# Nanobody replacements at the surface of C. elegans PDE-3

The target, probable 3',5'-cyclic phosphodiesterase pde-3 from Caenorhabditis elegans: RYDTRELDTDPDLAETAVWSFPIFQMSRKHPQTILSRLTYNIFQQAELFRIFKVSPIKFFNFFHALEKGYWEIPYHNRIHAADVLHGCYYLSAHPVRSTFLTPKTPDSVLTPPHPHHQHSSIMSQLSTLELMALFTAAAMHDYDHPGRTNAFLVQVEDKKAILYNDRSVLENHHAAESWKLLNKPENHFIENLDPAEMKRFRYLVLEYILATDLKQHFEIIMTFTERLTEIDVQVETDRLLIGKLLIKMADINSPTKPYGLHRQWTDRICEEFYEQGDDERRRGLPITPYMDRGDAQVAKLQDSFIAHVVSPLATAMNECGLLPILPGLDTSELIINMEHNHRKWKEQIELE

The starting nanobody (VHH): QLQLQESGPGLVKPSETLSLTCTVSGGSIRSFNFYWGWIRQPPGKGLEWIGDIYYNGQTYYNPSLENRVTISVDTSKNQFSLKLSSVTAADTAVYYCAREYIDISGWPHFDVRGQGTLVTVSS

Structure prediction before any mutation:
């Protein structure tokens, strides 16, 4: 279905390592294939096809089937999945200033000073299996999302909530159903992994997807900040923790994007929330805060989300040097954009 | 094929409210990917963006007009509308409705536009 020569030369995909990547423009050009096209480009850039002997046919079978399994709903659709995948790539691909990513040398004091020592990227410190797991997990992480929250599914005793005992309901569902899809013989692009690699890949994919449950948000941040002085990239569990930070930042990236991208994500999540509020009204349930389309509180929602969810993660990553800093800037563009967008929401609240 | 058509009075008295409706045919106004906007072109001048609306009702307005502008959407009729209050002769223009996409800076780009309708403000 895809011509890999066309994908390899597509000028629109040439600059995937730009934070302001025009994901909505790309999705308008490729409304049914944005996720599979982007995943192909990223797997090529990371050399994953060559290293793991990935069949392009099975690769496209899987990612196209995965893409089709995202619902046609405003926010938790295939465009969001592609956006999170892009974020994981951007955050991993650029050099970062963190000192714990620089390999220590036993006799570096005796080595002549280098005039300019290059900063390492997170990608250069992760194994290629860990990278493939991170990017695959990003593509999978919201598979078959119905546009309802975990709390709603628990309250209405949805079959998924019963199955997963009210715990990480959606995240478990995304992981289980996408894995079943991957295991179909025609989709099994990881068939050439050896048994140890397969077991490790599955473990990593599950850990990354489950980390996207916002109920785990502050625990993951606290675990990282408490370990910060002891982080060692030679330790698997520390690399896993760093990978969890990447997918989490990518999953909630909207306030850290330029305003034009941020407003579009905001309008989409608000509509999906209003659809849940409509469903709650039809069922005779109390309408969840911020989900009443007749009482829009967009600026208050965004102010709270930035202040209590996004900023704690983004600031923690920035202060330890895990966010890329473009030439000519004193700090990450993620922080610059987040502060700009946050000020706009605060100003809107003052006018209301 | 998507088509947009403006309708409304072509003559409005000063201090009154200009009211236009845009009817969308050949496609649904309930689109996740697009915004629905109003632009105008005063005689001898360039295009001026007035504002836009997402189908859930969220609006964005040109700051120079925001005190006088109301844009609304009726998804059941596949229509959106413009009201501009307290008009003066300066509001005489050709008014267009359009489907928009928004760039990374937040600036609208119009990919489908109506034929336009002249609205004259005069006694």
């Amino acid at each position: 279905r895809y011509d890999t020569r066309e994908l390899d030369t597509d000028p629109d995909l040439a600059e995937t390592a730009v934070w302001s990547f025009p994901i909505f423009q790309m999705s308008r050009k490729h409304p049914q294939t944005i996720l599979s096209r982007l995943t192909y480009n990223i797997f090529q850039q990371a050399e994953l096809f060559r290293i793991f002997k990935v069949s392009p046919i099975k690769f496209f079978n899987f990612f196209h089937a995965l893409e089709k399994g995202y619902w046609e709903i405003p926010y938790h659709n295939r465009i969001h999945a592609a956006d999170v995948l892009h974020g994981c790539y951007y955050l991993s691909a650029h050099p970062v200033r963190s000192t714990f990513l620089t390999p220590k040398t036993p006799d570096s004091v005796l080595t002549p000073p280098h005039p300019h020592h290059q900063h390492s990227s997170i990608m250069s410190q992760l194994s290629t299996l860990e990278l493939m797991a991170l990017f695959t997990a990003a593509a999978m992480h919201d598979y078959d999302h119905p546009g309802r929250t975990n709390a709603f599914l628990v309250q209405v005793e949805d079959k998924k909530a019963i199955l997963y005992n009210d715990r990480s309901v959606l995240e478990n569902h995304h992981a289980a159903e996408s894995w079943k899809l991957l295991n179909k013989p025609e989709n099994h692009f990881i068939e050439n992994l050896d048994p140890a690699e397969m077991k490790r890949f599955r473990y990593l994919v599950l850990e990354y997807i489950l980390a996207t449950d916002l109920k785990q948000h502050f625990e993951i941040i606290m675990t990282f900040t408490e370990r910060l002085t002891e982080i060692d990239v030679q330790v698997e569990t520390d690399r896993l923790l760093i990978g969890k930070l990447l997918i989490k930042m990518a999953d909630i990236n909207s306030p850290t994007k330029p305003y034009g991208l941020h407003r579009q994500w905001t309008d989409r999540i608000c509509e999906e929330f209003y659809e849940q509020g409509d469903d709650e009204r039809r069922r005779g349930l109390p309408i969840t805060p911020y989900m009443d389309r007749g009482d829009a509180q967009v600026a208050k929602l965004q102010d709270s989300f930035i202040a209590h969810v996004v900023s704690p993660l983004a600031t923690a990553m920035n202060e330890c040097g895990l966010l890329p800093i473009l030439p000519g800037l004193d700090t990450s563009e993620l922080i610059i954009n987040m502060e700009h967008n946050h000020r706009k929401w605060k100003e809107q609240i003052e006018l209301e | 094929q998507l088509q947009l058509q403006e309708s409304g009075p072509g003559l409005v008295k000063p201090s009154e409210t200009l009211s236009l409706t845009c009817t969308v045919s050949g496609g649904s106004i309930r689109s996740f990917n697009f915004y629905w906007g109003w632009i105008r072109q005063p005689p001898g001048k360039g295009l001026e963006w007035i504002g836009d609306i997402y189908y859930n009702g969220q609006t964005y307005y040109n700051p120079s007009l925001e005190n006088r502008v109301t844009i609304s959407v009726d998804t059941s009729k596949n229509q959106f509308s413009l009201k501009l209050s307290s008009v003066t002769a300066a509001d005489t223009a050709v008014y267009y409705c359009a489907r928009e996409y928004i760039d990374i800076s937040g600036w609208p780009h119009f990919d489908v536009r109506g034929q336009g309708t002249l609205v004259t403000v005069s006694s």

The site was mostly helical, centred on target residues Y259 to E275, with additional contacts around P22, R28 and E72 to P74. All structures and changes in binding described here were computed, not measured. Each mutant was built on the current lead and compared with it.

## 1. S105→H

Predicted affinity rose with S105→H, and this mutant became the current lead. Both serine and histidine at this CDR3 position only grazed target Y259 and G260, so the contacts did not explain the gain.

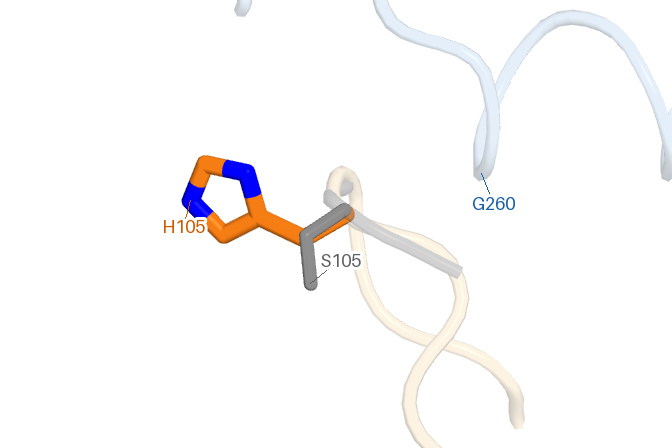
S105→H near target G260, with the old side chain gray, the new one orange and the target's residues blue. Only one of the repeated predictions is pictured each time, with dashes for its possible hydrogen bonds; only those that persist from model to model count as bonds in the text.

## 2. I104→Q/G106→H

I104→Q/G106→H was predicted to diminish binding sharply and was dropped. In the lead's CDR3, I104 lay against target P22 and L261 and shared a backbone hydrogen bond with G260, while G106 brushed target G260 and R263. The mutant could not be placed reliably. Histidine may have been too bulky, or glutamine a poor fit for the nonpolar patch, but neither was tested alone.

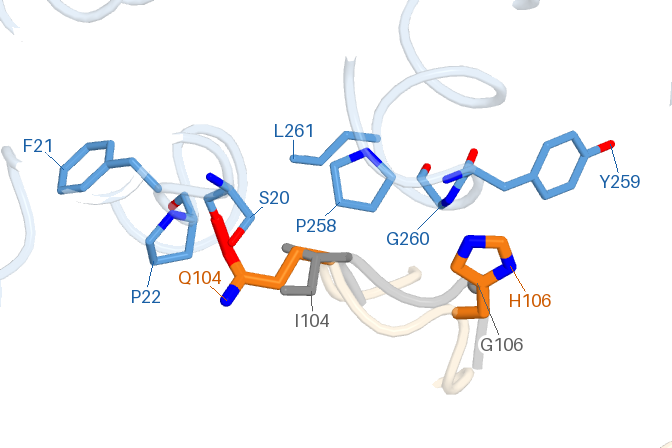
I104→Q/G106→H with target S20 to P22 and P258 to L261.

## 3. N56→A/Y101→L

N56→A/Y101→L left predicted affinity about level, and the lead stood. In CDR2, alanine still touched target E271 but lost asparagine's contact with Y274 and its hydrogen bond to the D267 backbone. Binder Q58 bonded to that backbone instead, perhaps compensating. In CDR3, leucine met target R28 as tyrosine had, although binder F34 lost contact with that arginine.

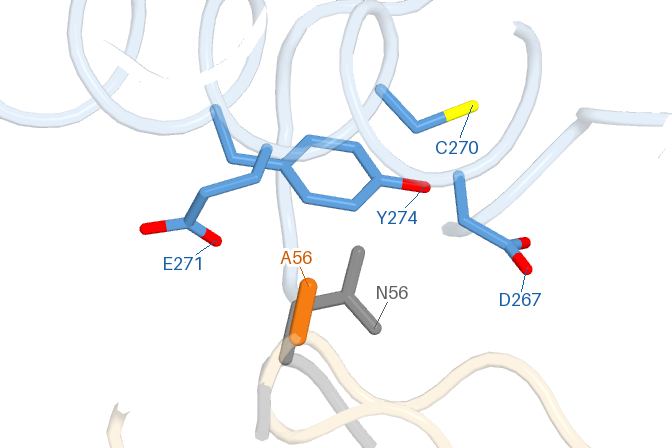
N56→A with target D267, E271 and Y274.

## 4. Y54→K

Predicted affinity fell steeply with Y54→K, which was discarded. This CDR2 tyrosine had rested against target D267, and the mutant had no dependable pose. Lysine might seem a natural partner for aspartate, but a flexible charged chain probably could not replace the ring's packing, and nearby target R263 may have repelled it.

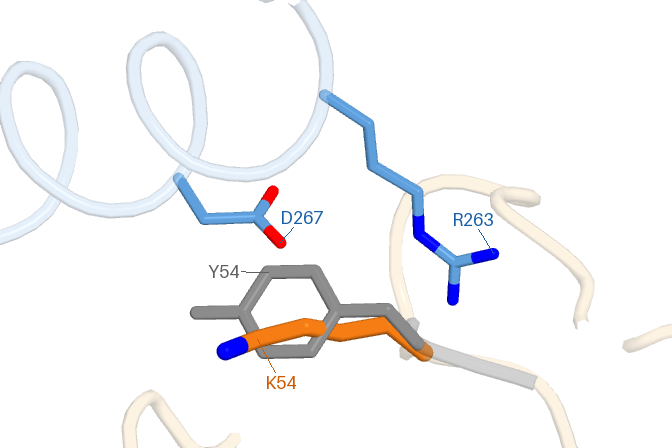
Y54→K with target R263 and D267, the previous binder superimposed.

## 5. Q58→Y

Q58→Y made little difference to predicted binding and was not kept. The CDR2 side chain exchanged contact with target D267 for contact with V298, while binder N56 lost its hydrogen bond to the D267 backbone. The new nonpolar contact may have roughly offset those losses.

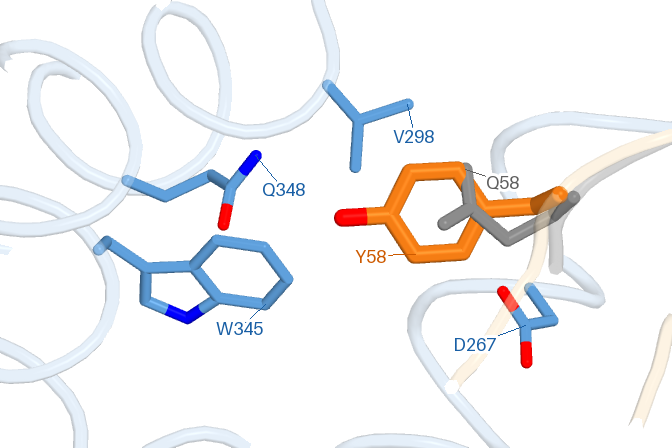
Q58→Y with target D267, V298, W345 and Q348.

## 6. N56→S/Y101→W

N56→S/Y101→W was predicted to boost binding, and both replacements joined the lead. Serine gave up the hydrogen bond to the target's D267 backbone but stayed against E271 and Y274. Tryptophan retained contact with target R28 and also reached Q25. Its broader ring plausibly covered more of that helix, though the gain could not be assigned to either replacement alone.

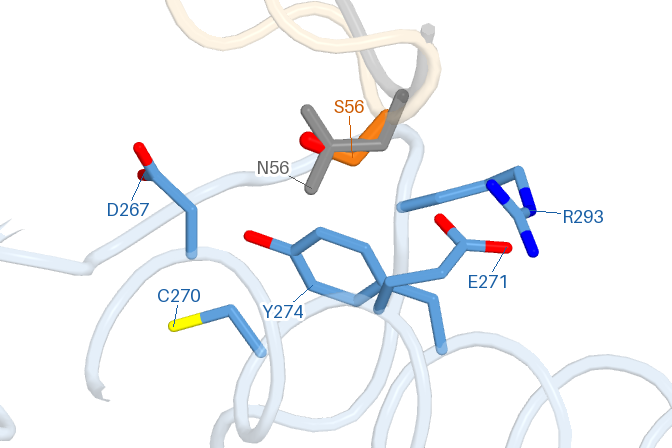
N56→S with target D267, E271, Y274 and R293.

## 7. S56→N/G106→I

With S56→N/G106→I, predicted affinity fell far below that of the lead, which was retained. No trustworthy pose emerged. Binder S56 had touched target E271 and Y274, as asparagine had in earlier leads. Suspicion therefore fell on isoleucine, whose branched side chain may have crowded target G260 and R263.

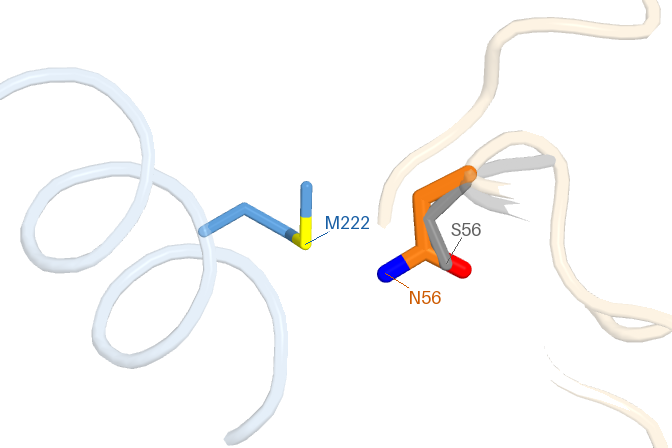
S56→N with target M222, the previous binder superimposed.

## 8. S56→N/Y60→F

S56→N/Y60→F brought a large fall in predicted affinity and was set aside. Y60 in CDR2 had pressed against target R263 and D267 and hydrogen-bonded to D267. Phenylalanine lacks the hydroxyl for that bond, a likely cause of the fall, although the pose was uncertain and binder position 56 had changed too.

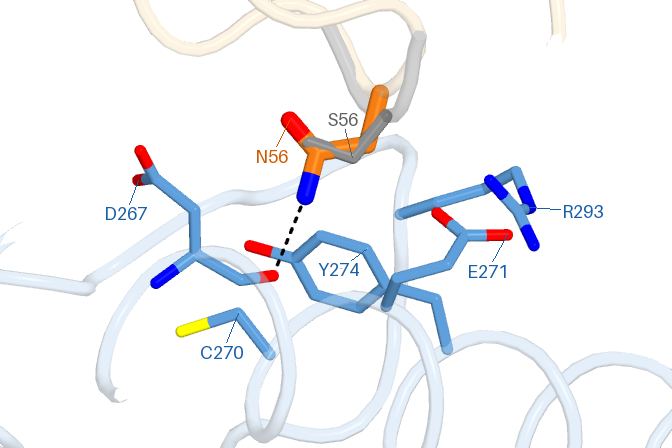
S56→N with target D267, E271, Y274 and R293.

## 9. S56→N/Y60→L

S56→N/Y60→L was predicted to diminish binding greatly, leaving the lead unchanged. Leucine removed both the ring that lay against target R263 and the hydroxyl that bonded to D267, and the binder had no convincing placement. This again suggested a need for tyrosine, with the caveat that both Y60 mutants shared S56→N.

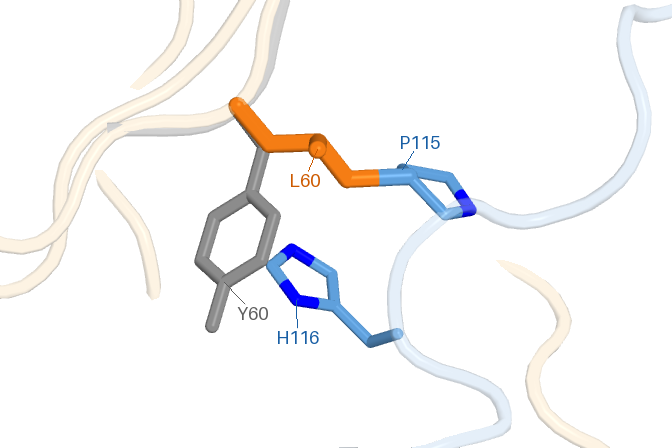
Y60→L with target P115 and H116, the previous binder superimposed.

## 10. I104→T

I104→T raised predicted affinity and was carried forward. Threonine preserved the contacts with target P22 and L261 and the backbone hydrogen bond to G260, so no new interaction accounted for the rise. Being β-branched like isoleucine, it may have held the same shape while better suiting a partly exposed spot. The glutamine tried earlier, alongside G106→H, lacked that branching.

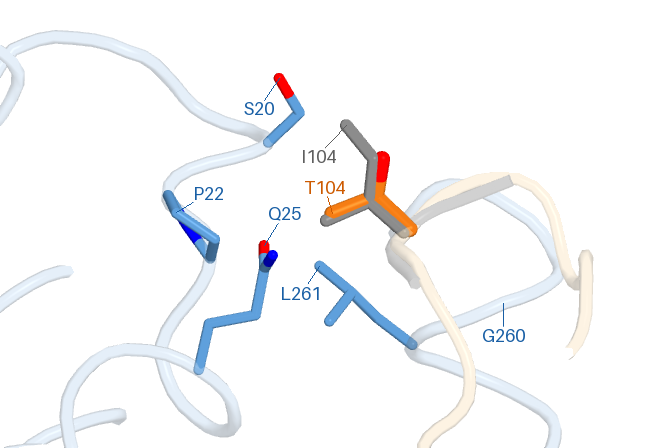
I104→T with target P22, G260 and L261.

## 11. Y55→R

Predicted affinity fell with Y55→R, so the CDR2 tyrosine stayed. Arginine maintained contact with target E271 and added salt bridges to E271 and E275. Elsewhere, binder F32 gained packing against target R268, while binder Q58 lost touch with D267. Surface salt bridges often barely repay the cost of displacing water, and these may have been worth less than the lost packing.

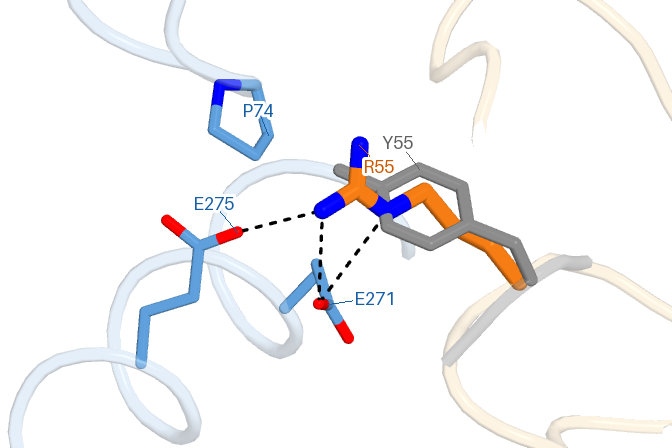
Y55→R with target P74, E271 and E275.

## 12. N33→D

N33→D was predicted to boost binding and entered the lead. In CDR1, a hydrogen bond to target R268 became a salt bridge, and the aspartate also touched target R28. It probably helped by placing negative charge near two arginines with almost no change in shape.

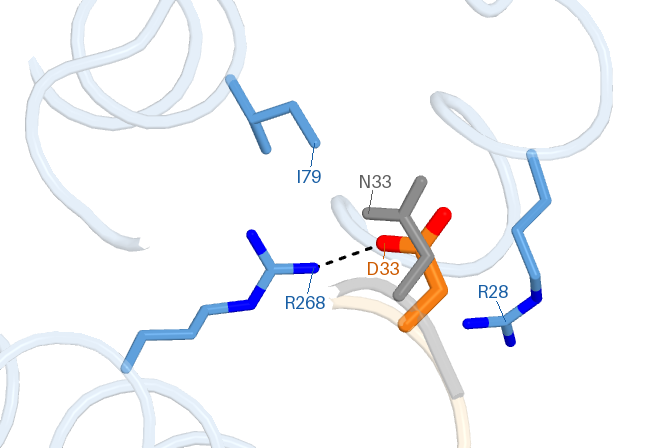
N33→D with target R28, I79 and R268.

## 13. S56→D/G106→V

Predicted affinity plunged with S56→D/G106→V, and neither replacement was kept. Without a reliable pose, the cause remained open. Aspartate may have been repelled by target E271, which serine had touched, and valine may have crowded target Y259, G260 and R263, which glycine had only skimmed. Crowding would fit all three G106 mutants, though each carried a second replacement.

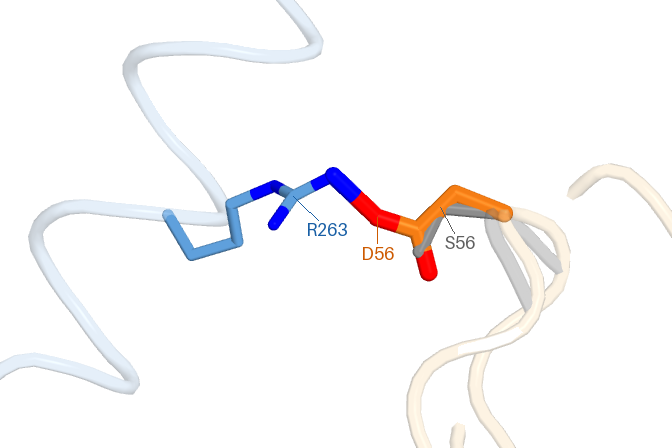
S56→D with target R263, the previous binder superimposed.

## 14. Y55→K

Y55→K was predicted to diminish binding and was rejected. Lysine stayed against target E271 and formed a salt bridge with it, but binder D33 and Q58 lost their contacts with target R28 and D267, respectively. As with arginine, charge pairing apparently did not make up for losing the ring and disturbing other contacts.

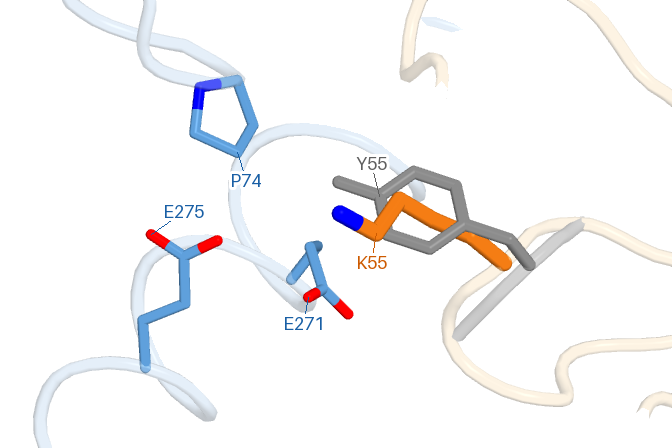
Y55→K with target P74, E271 and E275.

## The final design and what the predictions favored

The best design was mutant 12, which carried S105→H/N56→S/Y101→W/I104→T/N33→D and had a predicted affinity far above the start.

Its sequence: QLQLQESGPGLVKPSETLSLTCTVSGGSIRSFDFYWGWIRQPPGKGLEWIGDIYYSGQTYYNPSLENRVTISVDTSKNQFSLKLSSVTAADTAVYYCAREWIDTHGWPHFDVRGQGTLVTVSS

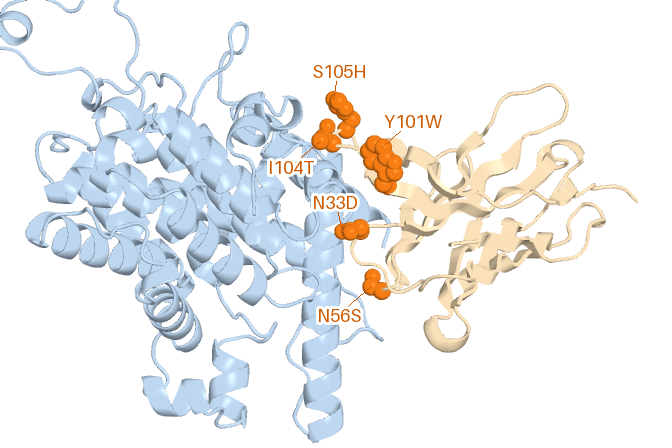
The final complex, with the target pale blue, the binder pale orange and side chains that differ from the start as orange spheres.

The predictions favored a cluster of binder tyrosines around target D267: Y35 and Y60 supplied hydrogen bonds, and Y54 added packing. Acidic side chains suited the target's arginines, with binder D33 pairing with R268 and D52 with R263. Other binder aromatics covered the flanks, with F32 against target E72 to P74, F34 and W101 against R28, and Y55 against E271.

In CDR3, the backbones of I102 and T104 bonded to target Q264 and G260, and the models preferred threonine to isoleucine at 104 and histidine to serine at 105. A small serine at binder position 56 and a large tryptophan at 101 were favored as a pair.

The predictions argued against trading binder Y54 or Y55 for a positive charge, even beside acidic target residues. Less certainly, because the evidence came from double mutants, they also argued against removing Y60's hydroxyl, putting an acid at 56 or adding bulk at G106.